An antibody approaching this site has to satisfy mixed chemistry: a surface made mostly of loops, where acidic side chains and exposed backbone groups lie beside nonpolar ones. Covering the nonpolar parts is favorable, but any charge buried along with them needs a partner to replace the water it loses. The target is a ferredoxin family protein from Burkholderiales, and the binder is an antibody Fv. Every structure and binding outcome here is a prediction from a modeled interface, not a measurement.

Target: MAYVVTSACINCKHSTCVEVCPTDSFHEGPNMLVIHPEDCIDCAICVPECPERAIFAADEVPPAERESIERNAELADRWPSIMKRSAPMNGYETWRNVGPRWHVLLDYED

Starting Fv: VH: EVQLVQSGAEVKKPGESLRISCKGSGYTFTKYLITWVRQMPGKGLEWMGRINPHNSQTNYSPSFQGHVTISADKSISTAYLQWSSLKASDTAMYYCARGRKGRYPGLDYWGQGTLVTVSS VL: DIQMTQSPSSLSASVGDRVTITCRASQSVLSLLNWYQQKPGKAPKLLIYAASSLQSGVPSRFSGSGSGTDFTLTISSLQPEDFATYYCQQDFDPQNRTFGQGTKVEIK

Co-folded model of the target and the binder:
């Protein structure tokens, strides 16, 4: 069973989780990271690394964030892998505890 | 067929710079990681670091961080290992190897090696 | 750093013998463990990945087992072409995917 990134990552993107993933399962979008479910080995090492507590086992995802399961799978196929953390997004503090925010998710231009 | 072809042997003096190359063919170069491995004469294998050729992100072993630079030019399917100032202790065989991310790790194809000799 | 320690450092065996090489990690690497064969003057060759998965084109006399910290490479019936040095490698640490020191197998 894979781990998934919920919308709590949107507009934050601390990327601290990236540096502990043994299988390089994280993929980077414009304002979010996602986990590739086929690459994830279910080790959970990334969970405590996220300051926004955005990462859950797929079967432990809060009901309000259930969309994350399909979103991670779909977006990981389209977004490039990331192996190195970067600075969090400017203004991430204002997004903390805002609640589910899939409506502000960005994607790369087609 | 998948191939990694490395540049030829080098004989250098301490303090000189050097860049060696590893050209991939027979596969989509940007879909795989390139790893560099050192083998000192008569010794075992040492993991030096790796690069994702798609975005040029790298990971380095602590033993090699700051001592070498790994880079890639994806337009010509080539990865590089570079020293700005060689030392005699850099005398070794250097291999490049291809790796896949995900649950199927492992260096499945290797270059033929580049012998670097650094002597005064 | 995760240290990988192989045993023995070298061994001699006869054609047909069962050969076992061990690899111990200083901390758990789950099943993220590879085995390589290297013949003199040649590049290494991947034999086993993910602790027990046989790489395509590798003879079935090679097998791998173990998880966590203790891993084994077995050659069920040693052949003359198996004279080589064998290395384990962990893929758990994204920043330093260390090799064991190697085990040299000599054929009597």
């Amino acid at each position: 069973m894979a781990y998934v990134v919920t919308s709590a990552c949107i507009n934050c993107k601390h990327s601290t989780c990236v540096e502990v993933c043994p299988t390089d399962s994280f993929h980077e979008g414009p304002n979010m990271l996602v986990i590739h479910p086929e690459d994830c080995i279910d080790c959970a090492i990334c969970v405590p690394e996220c300051p926004e507590r955005a990462i859950f086992a797929a079967d432990e995802v809060p009901p309000a964030e259930r969309e994350s399961i399909e979103r991670n799978a779909e977006l990981a196929d389209r977004w490039p892998s990331i192996m190195k953390r970067s600075a969090p997004m400017n203004g991430y503090e204002t997004w903390r505890n805002v609640g589910p925010r899939w409506h502000v998710l960005l994607d790369y231009e087609d | 067929e998948v191939q990694l072809v490395q540049s030829g042997a080098e004989v250098k003096k301490p303090g000189e710079s050097l860049r060696i190359s590893c050209k991939g063919s027979g596969y989509t170069f940007t879909k795989y990681l390139i790893t560099w491995v050192r083998q000192m004469p008569g010794k075992g294998l040492e993991w030096m670091g790796r690069i994702n050729p798609h975005n040029s992100q790298t990971n380095y072993s602590p033993s090699f961080q700051g001592h070498v630079t790994i880079s890639a030019d994806k337009s010509i399917s080539t990865a590089y290992l570079q020293w700005s100032s060689l030392k005699a202790s850099d005398t070794a065989m250097y291999y490049c190897a291809r790796g896949r991310k995900g649950r199927y790790p492992g260096l499945d194809y290797w270059g033929q090696g580049t012998l670097v000799t650094v002597s005064s | 750093d995760i240290q990988m320690t192989q045993s023995p450092s070298s061994l001699s065996a006869s054609v047909g013998d069962r050969v076992t090489i061990t690899c111990r990690a200083s901390q758990s690497v789950l099943s993220l463990l590879n085995w390589y064969q290297q013949k003199p003057g040649k590049a290494p060759k991947l034999l086993i990945y993910a602790a027990s998965s046989l790489q395509s084109g590798v003879p079935s006399r090679f097998s791998g087992s173990g998880s966590g910290t203790d891993f084994t490479l077995t050659i069920s019936s040693l052949q003359p072409e198996d004279f080589a040095t064998y290395y384990c490698q962990q893929d758990f640490d994204p920043q330093n995917r260390t090799f064991g020191q190697g085990t040299k197998v000599e054929i009597k």

Numbering runs sequentially along each chain, not by an antibody scheme. Binder residues carry VH or VL, and residues without a chain label belong to the target. Each variant is built on the template, the best design so far, and compared with it.

What does VH N59E do in CDR-H2? Predicted binding is reduced, and the template stays. The asparagine only grazes M83, whereas the glutamate rests against it. Despite the closer contact, a carboxylate beside a nonpolar side chain, on an already acidic surface, probably costs more than it gains.

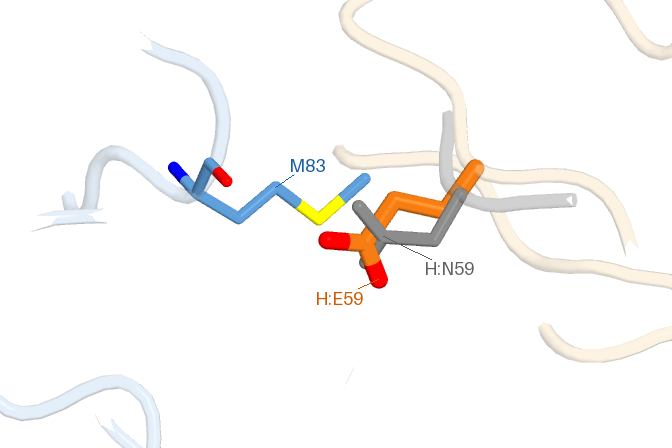
VH N59E beside target M83, with the old side chain gray, the new one orange and target residues blue. Dashes in these pictures mark polar contacts in a single prediction; the text follows the consensus of the predictions, so the two can differ.

How does VL L30V fare in CDR-L1? Predicted binding is essentially unchanged, so the leucine is kept. It brushes I41 and C43, while the shorter valine makes no lasting contact. Elsewhere, VL Q95 gains a hydrogen bond to the E19 backbone. This position seems peripheral.

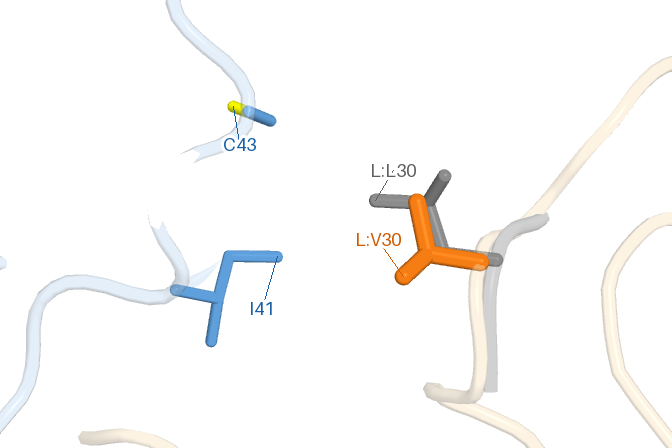
VL L30V with target I41 and C43.

What about VL L32F, in the same loop? Predicted affinity falls sharply, and the mutation is dropped. The leucine lies against P22 and I41, a good nonpolar match. With phenylalanine the complex cannot be modeled reliably, so its contacts are unknown, but a rigid ring may fit this patch poorly.

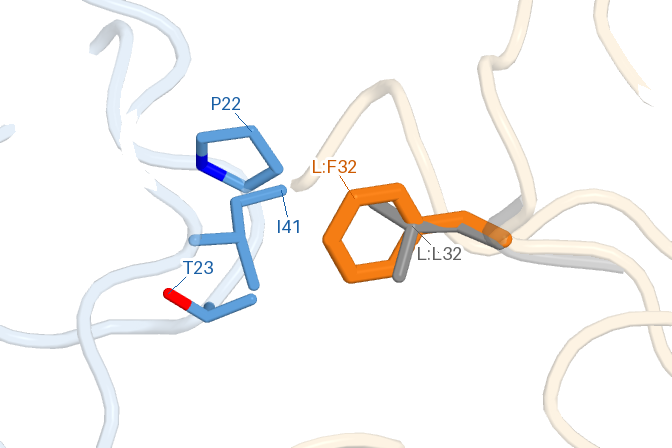
VL L32F laid onto the earlier design's pose, with target P22, T23 and I41.

What happens with VH R103L in CDR-H3? Predicted binding is greatly reduced, and the arginine stays. It hydrogen-bonds to the backbone of E38 and C40 and leans on I41. The variant yields no trustworthy binding geometry. Leucine keeps the hydrocarbon character but gives up the reach, hydrogen-bond donors and positive charge that likely suit this acidic loop.

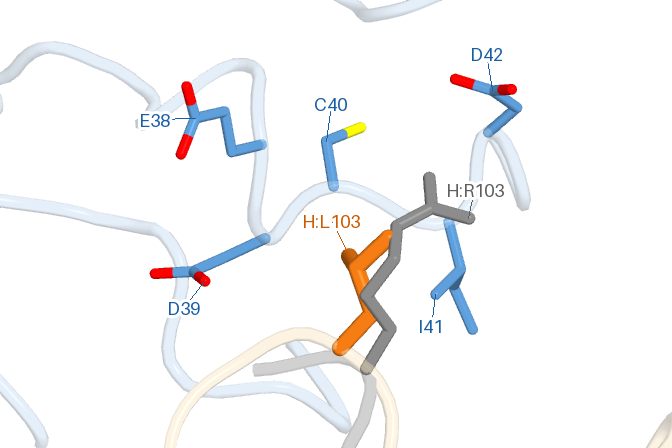
VH R103L laid onto the earlier design's pose, with target E38 through D42.

How does VH H54E in CDR-H2 compare? Predicted binding is improved, and this variant becomes the template. The histidine skims P80, and the glutamate has no persistent partner. VH Q57 gains contact with I82 but stops resting on K84, and VH G102 loses a backbone hydrogen bond to T23. These shifts do not explain the gain.

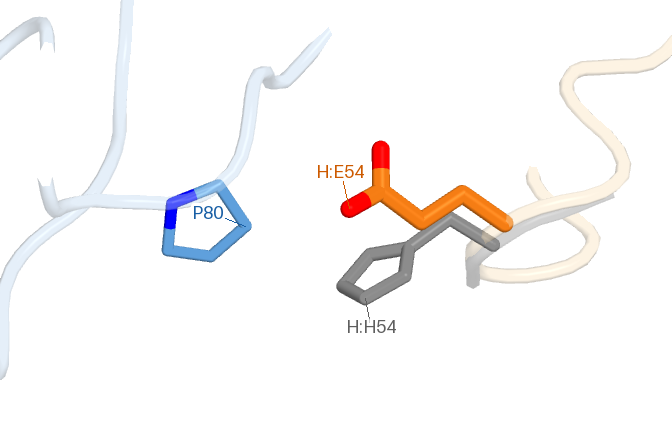
VH H54E near target P80.

What comes of combining VH N55S/N59R with VL L30V/L32V? The set is expected to hurt badly and is discarded. VH N59 bonds to the M83 backbone in this template. Arginine keeps that bond and adds contact with the M83 side chain, a bond to the V18 backbone and a salt bridge with E19. However, VH S55 loses the bond to the S81 backbone, VL V32 leaves P22 and hardly reaches I41, and VL V30 no longer brushes C43. The salt bridge from VL R97 to D24 also disappears. The losses may outweigh the gains, though no single mutation can be blamed.

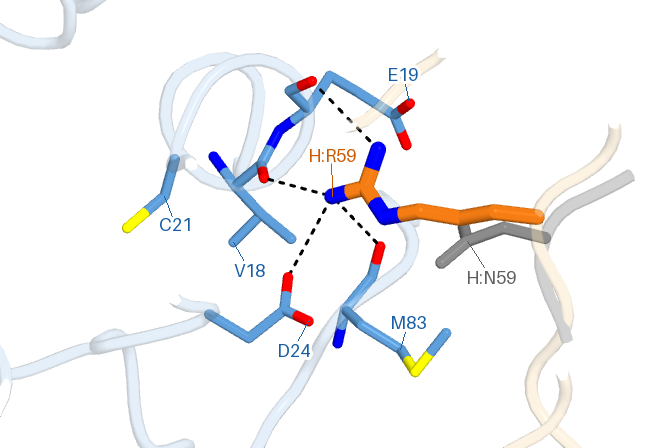
VH N59R with target V18, E19, C21, D24 and M83.

And VH L33W/G102H/R103Y together with VL L30F? This variant scores far below the template and is set aside. Aromatic rings replace the leucine against M83, the glycine near T23 and D39, the arginine bonded to E38 and C40, and the leucine near C43. No dependable complex emerges. Crowding is plausible, as is the loss of VH R103, but the causes cannot be separated.

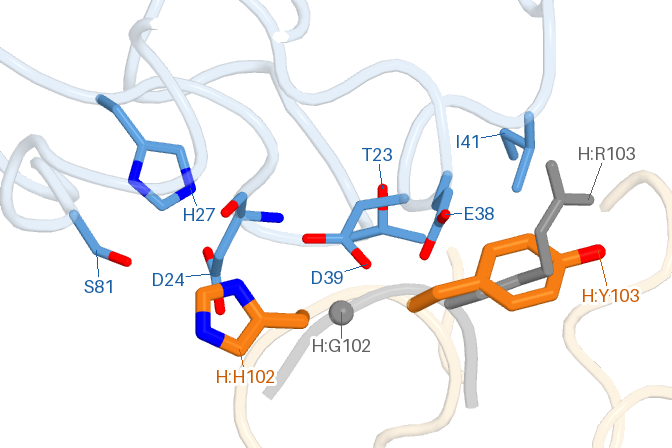
VH R103Y/G102H with target residues including T23, E38, D39 and I41.

What does VH L33I change in CDR-H1? Predicted affinity holds about level, and the leucine remains. Isoleucine branches closer to the backbone and only grazes M83, where leucine sits firmly. The looser contact seems tolerable, perhaps because VH R50 and N52 also cover the methionine.

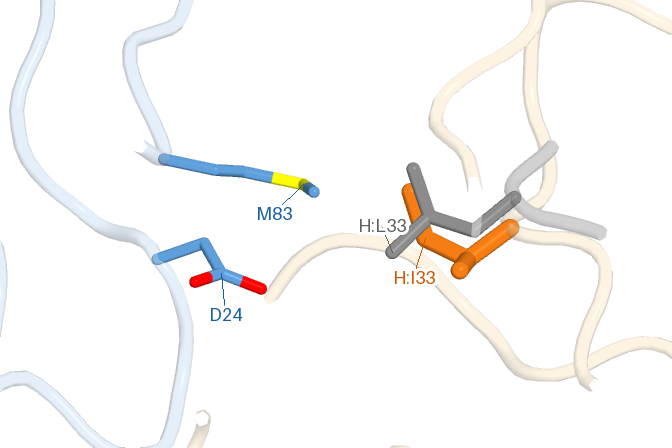
VH L33I with target D24 and M83.

Where does VH L33F with VL L32T/F92R/R97T lead? Predicted binding drops steeply, so none is adopted. The original residues meet M83, P22 with I41, I45, and D24, respectively, and VL R97 also bonds to the P22 backbone. The variant cannot be placed on the target with confidence. Making two nonpolar contacts polar while removing a salt bridge probably contributes, but the individual effects are unknown.

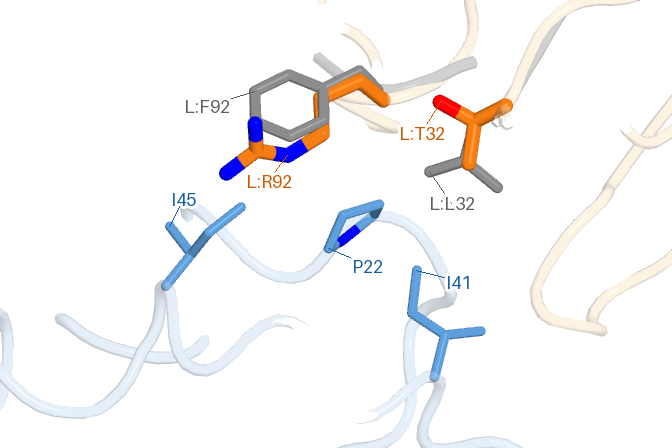
VL F92R/L32T laid onto the earlier design's pose, with target P22, I41 and I45.

What is the effect of VL P94Q in CDR-L3? The variant scores about even with the template, which keeps its proline. Proline rests on V20. Glutamine instead lies against E19 and M83 and hydrogen-bonds to D24 and the V18 backbone. The new bonds may merely repay the cost of stripping water from the amide and freeing a rigid loop position.

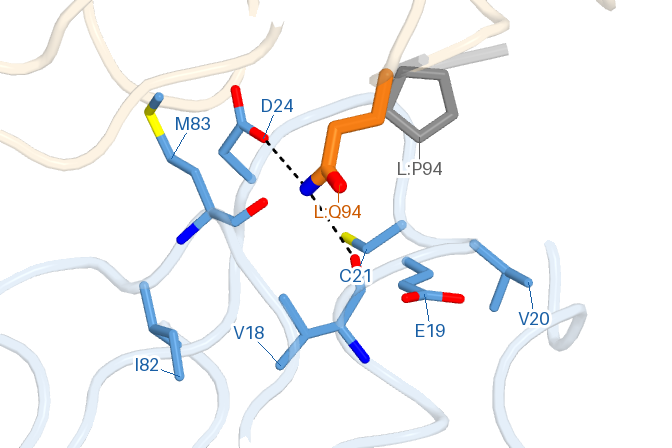
VL P94Q with target residues including V18, E19, V20, D24 and M83.

How does VL D91T, also in CDR-L3, turn out? Predicted affinity rises, and the threonine joins the template. Both residues make only glancing contact with P22, so contacts do not account for the difference. One possibility is that removing a negative charge eases the approach to an acidic site.

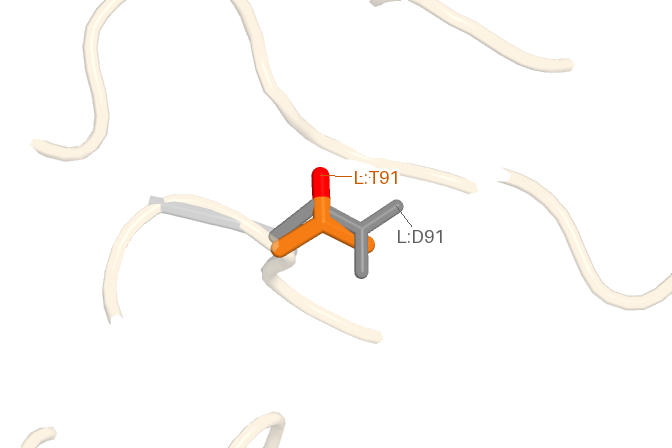
Close-up of VL D91T, with no target residue near enough to be drawn.

What follows from VH G102Y in CDR-H3? Predicted binding is much reduced, and the glycine is retained. Glycine lightly contacts T23 and D39, while tyrosine only grazes D39. VH Q57 and Y104 gain contacts with M83 and I41, to no net benefit. The loop may need glycine's small size or backbone freedom, which would also fit the earlier variant containing VH G102H.

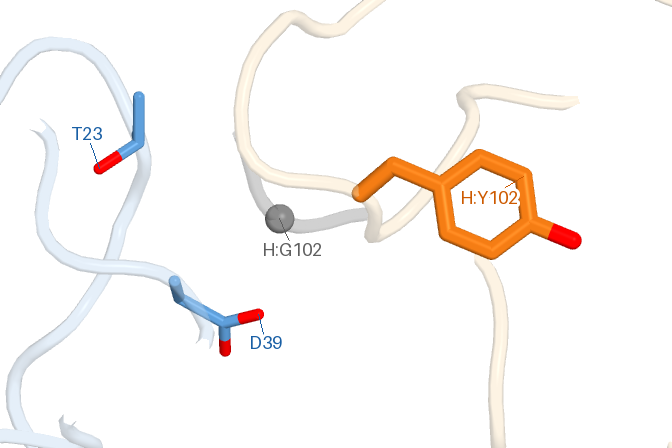
VH G102Y with target T23 and D39.

What does VH N52Q bring to CDR-H2? Predicted binding stays much the same, as does the template. Both amides hydrogen-bond to S81 and lie against M83. The longer glutamine also bonds to the S81 backbone, while VH Q57 loses contact with I82. Extra polar contact here appears to be worth little.

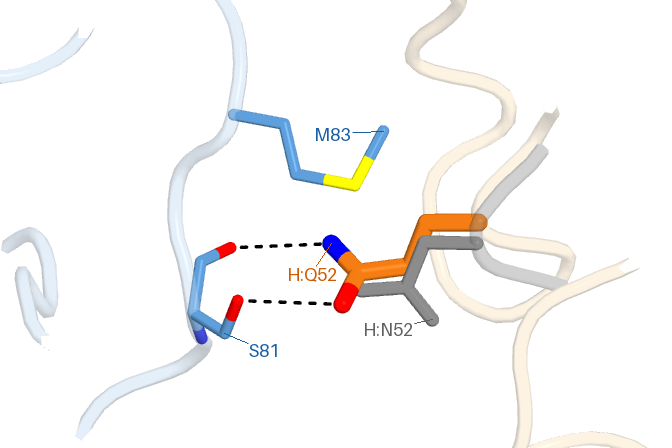
VH N52Q with target S81 and M83.

How does VH N59H perform? It is expected neither to help nor to hurt, and is not carried forward. Histidine preserves the bond to the M83 backbone and adds contact with that side chain. VH Q57 and T58 gain bonds to K84, and VH Q57 trades I82 for M83. Set beside the glutamate result, this suggests that a neutral hydrogen-bond donor suits the position better than an acid.

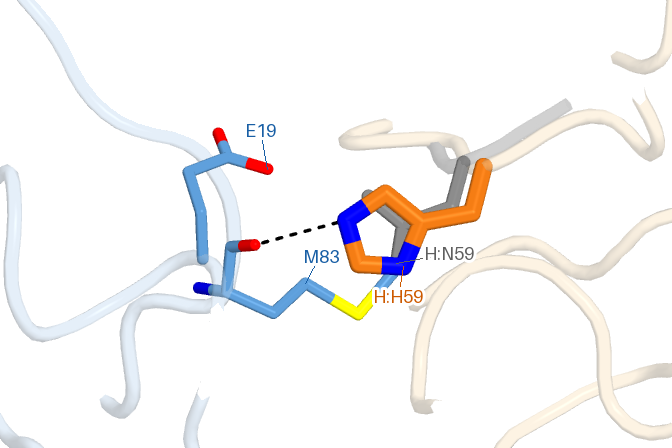
VH N59H with target E19 and M83.

What about VH R103K? Predicted affinity is virtually unchanged, and the template keeps arginine. Both side chains lie along D39 and I41, but lysine lacks the bond to the C40 backbone. Since leucine fares so poorly here, a long, positively charged side chain seems to matter more than that particular bond.

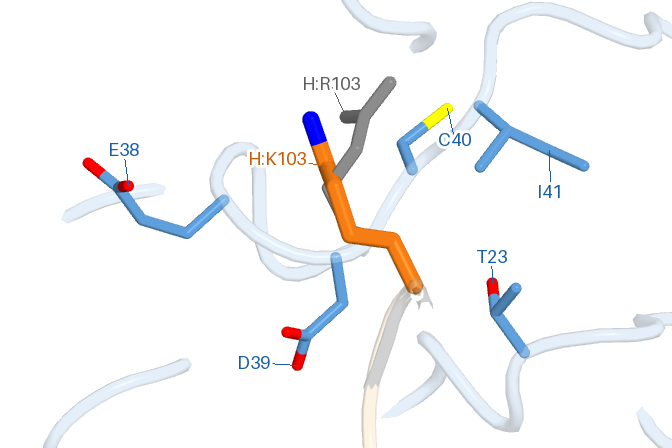
VH R103K with target T23 and E38 through I41.

What does VL Q95H do in CDR-L3? It scores roughly level with the template and is left out. Both residues bond to the E19 backbone. Glutamine also rests against E19, whereas histidine makes another hydrogen bond to it, and VH R103 regains its bond to the E38 backbone. Either polar side chain appears adequate.

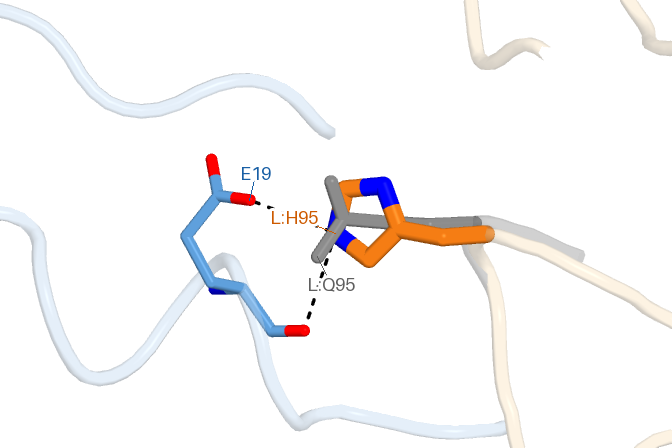
VL Q95H with target E19.

What results from VH R50W in CDR-H2? Predicted affinity falls a long way, and the mutation is rejected. Tryptophan keeps the contact with M83 but cannot replace the salt bridge with D24. VL R97 also loses its bond to the P22 backbone, although VH G102 recovers its bond to T23. Putting a bulky ring where D24 had a countercharge is the likely cost.

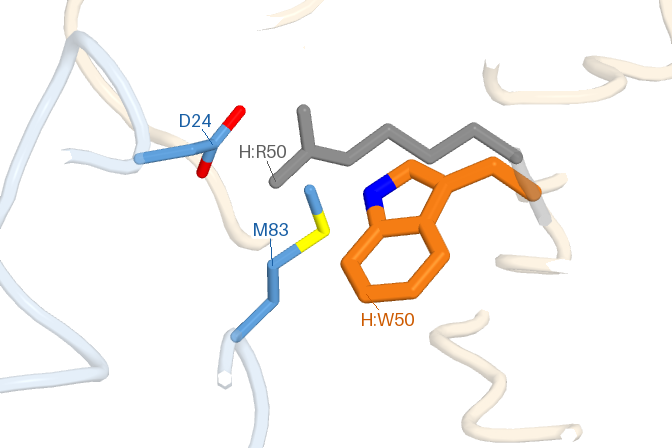
VH R50W with target D24 and M83.

How do VH R50K/N52L/G106N and VL L30I fare together? Predicted binding is improved, making this the new template. VH K50 keeps both the D24 salt bridge and the M83 contact. VH L52 gives up the bond to S81 but still covers M83, a natural partner for leucine. VH position 106 has no stable contact before or after, and VL I30 still brushes I41 and C43, though no longer I45. Elsewhere, VH Q57 gains contact with M83 and a bond to the K84 backbone, and VH K101 bonds to the D24 backbone. A more nonpolar cover for M83 may help, but no mutation can be credited alone.

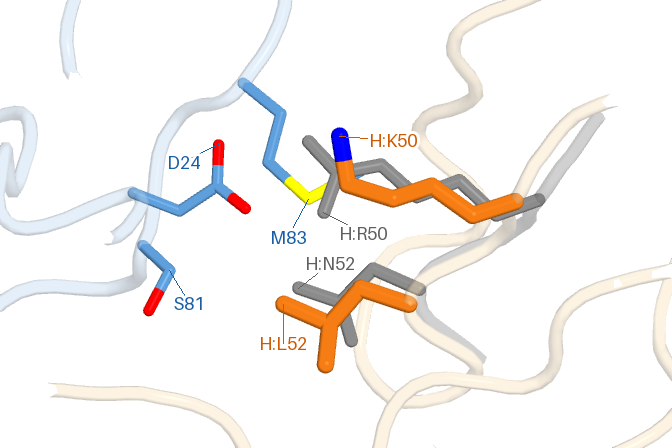
VH R50K/N52L with target D24, S81 and M83.

This variant is the best overall. It carries VH R50K/N52L/H54E/G106N and VL L30I/D91T, has a confidently modeled interface, and is predicted to bind far better than the starting Fv.

Final Fv: VH: EVQLVQSGAEVKKPGESLRISCKGSGYTFTKYLITWVRQMPGKGLEWMGKILPENSQTNYSPSFQGHVTISADKSISTAYLQWSSLKASDTAMYYCARGRKGRYPNLDYWGQGTLVTVSS VL: DIQMTQSPSSLSASVGDRVTITCRASQSVISLLNWYQQKPGKAPKLLIYAASSLQSGVPSRFSGSGSGTDFTLTISSLQPEDFATYYCQQTFDPQNRTFGQGTKVEIK

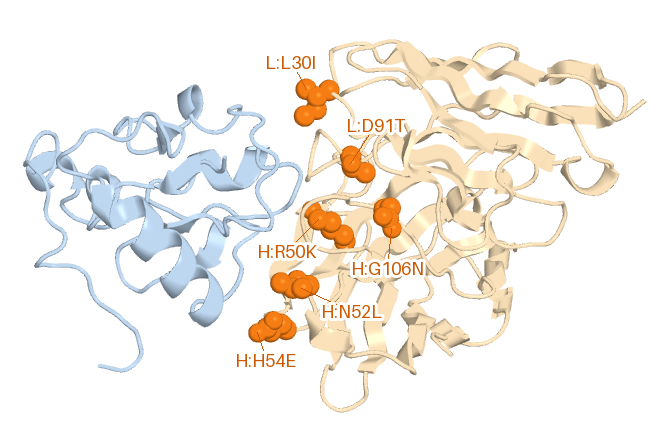
The final complex, with the target pale blue, the binder pale orange and side chains that differ from the start as orange spheres.

For this target, the predictions favor positive charge facing the acidic loops: arginine or lysine at VH 50 and arginine at VL 97 for D24, VH K101 for D39, and a long basic side chain at VH 103. They favor close-fitting nonpolar cover, with VH L33 and L52 on M83, VL L32 on P22 and I41, and VL F92 on I45. Neutral donors at VH 55, 57 and 59 meet the backbone of S81, M83 and K84, while VL 30, 94 and 95 accept some variation.

The predictions argue against aromatic rings at VH 50, VH 102 and VL 32, and against leucine at VH 103. Acids are disfavored at VH 59 and VL 91, although glutamate is favored at VH 54, where it stays clear of the target. Added hydrogen bonds alone bring little expected benefit, so the priority is to preserve the charge pairing and the nonpolar fit.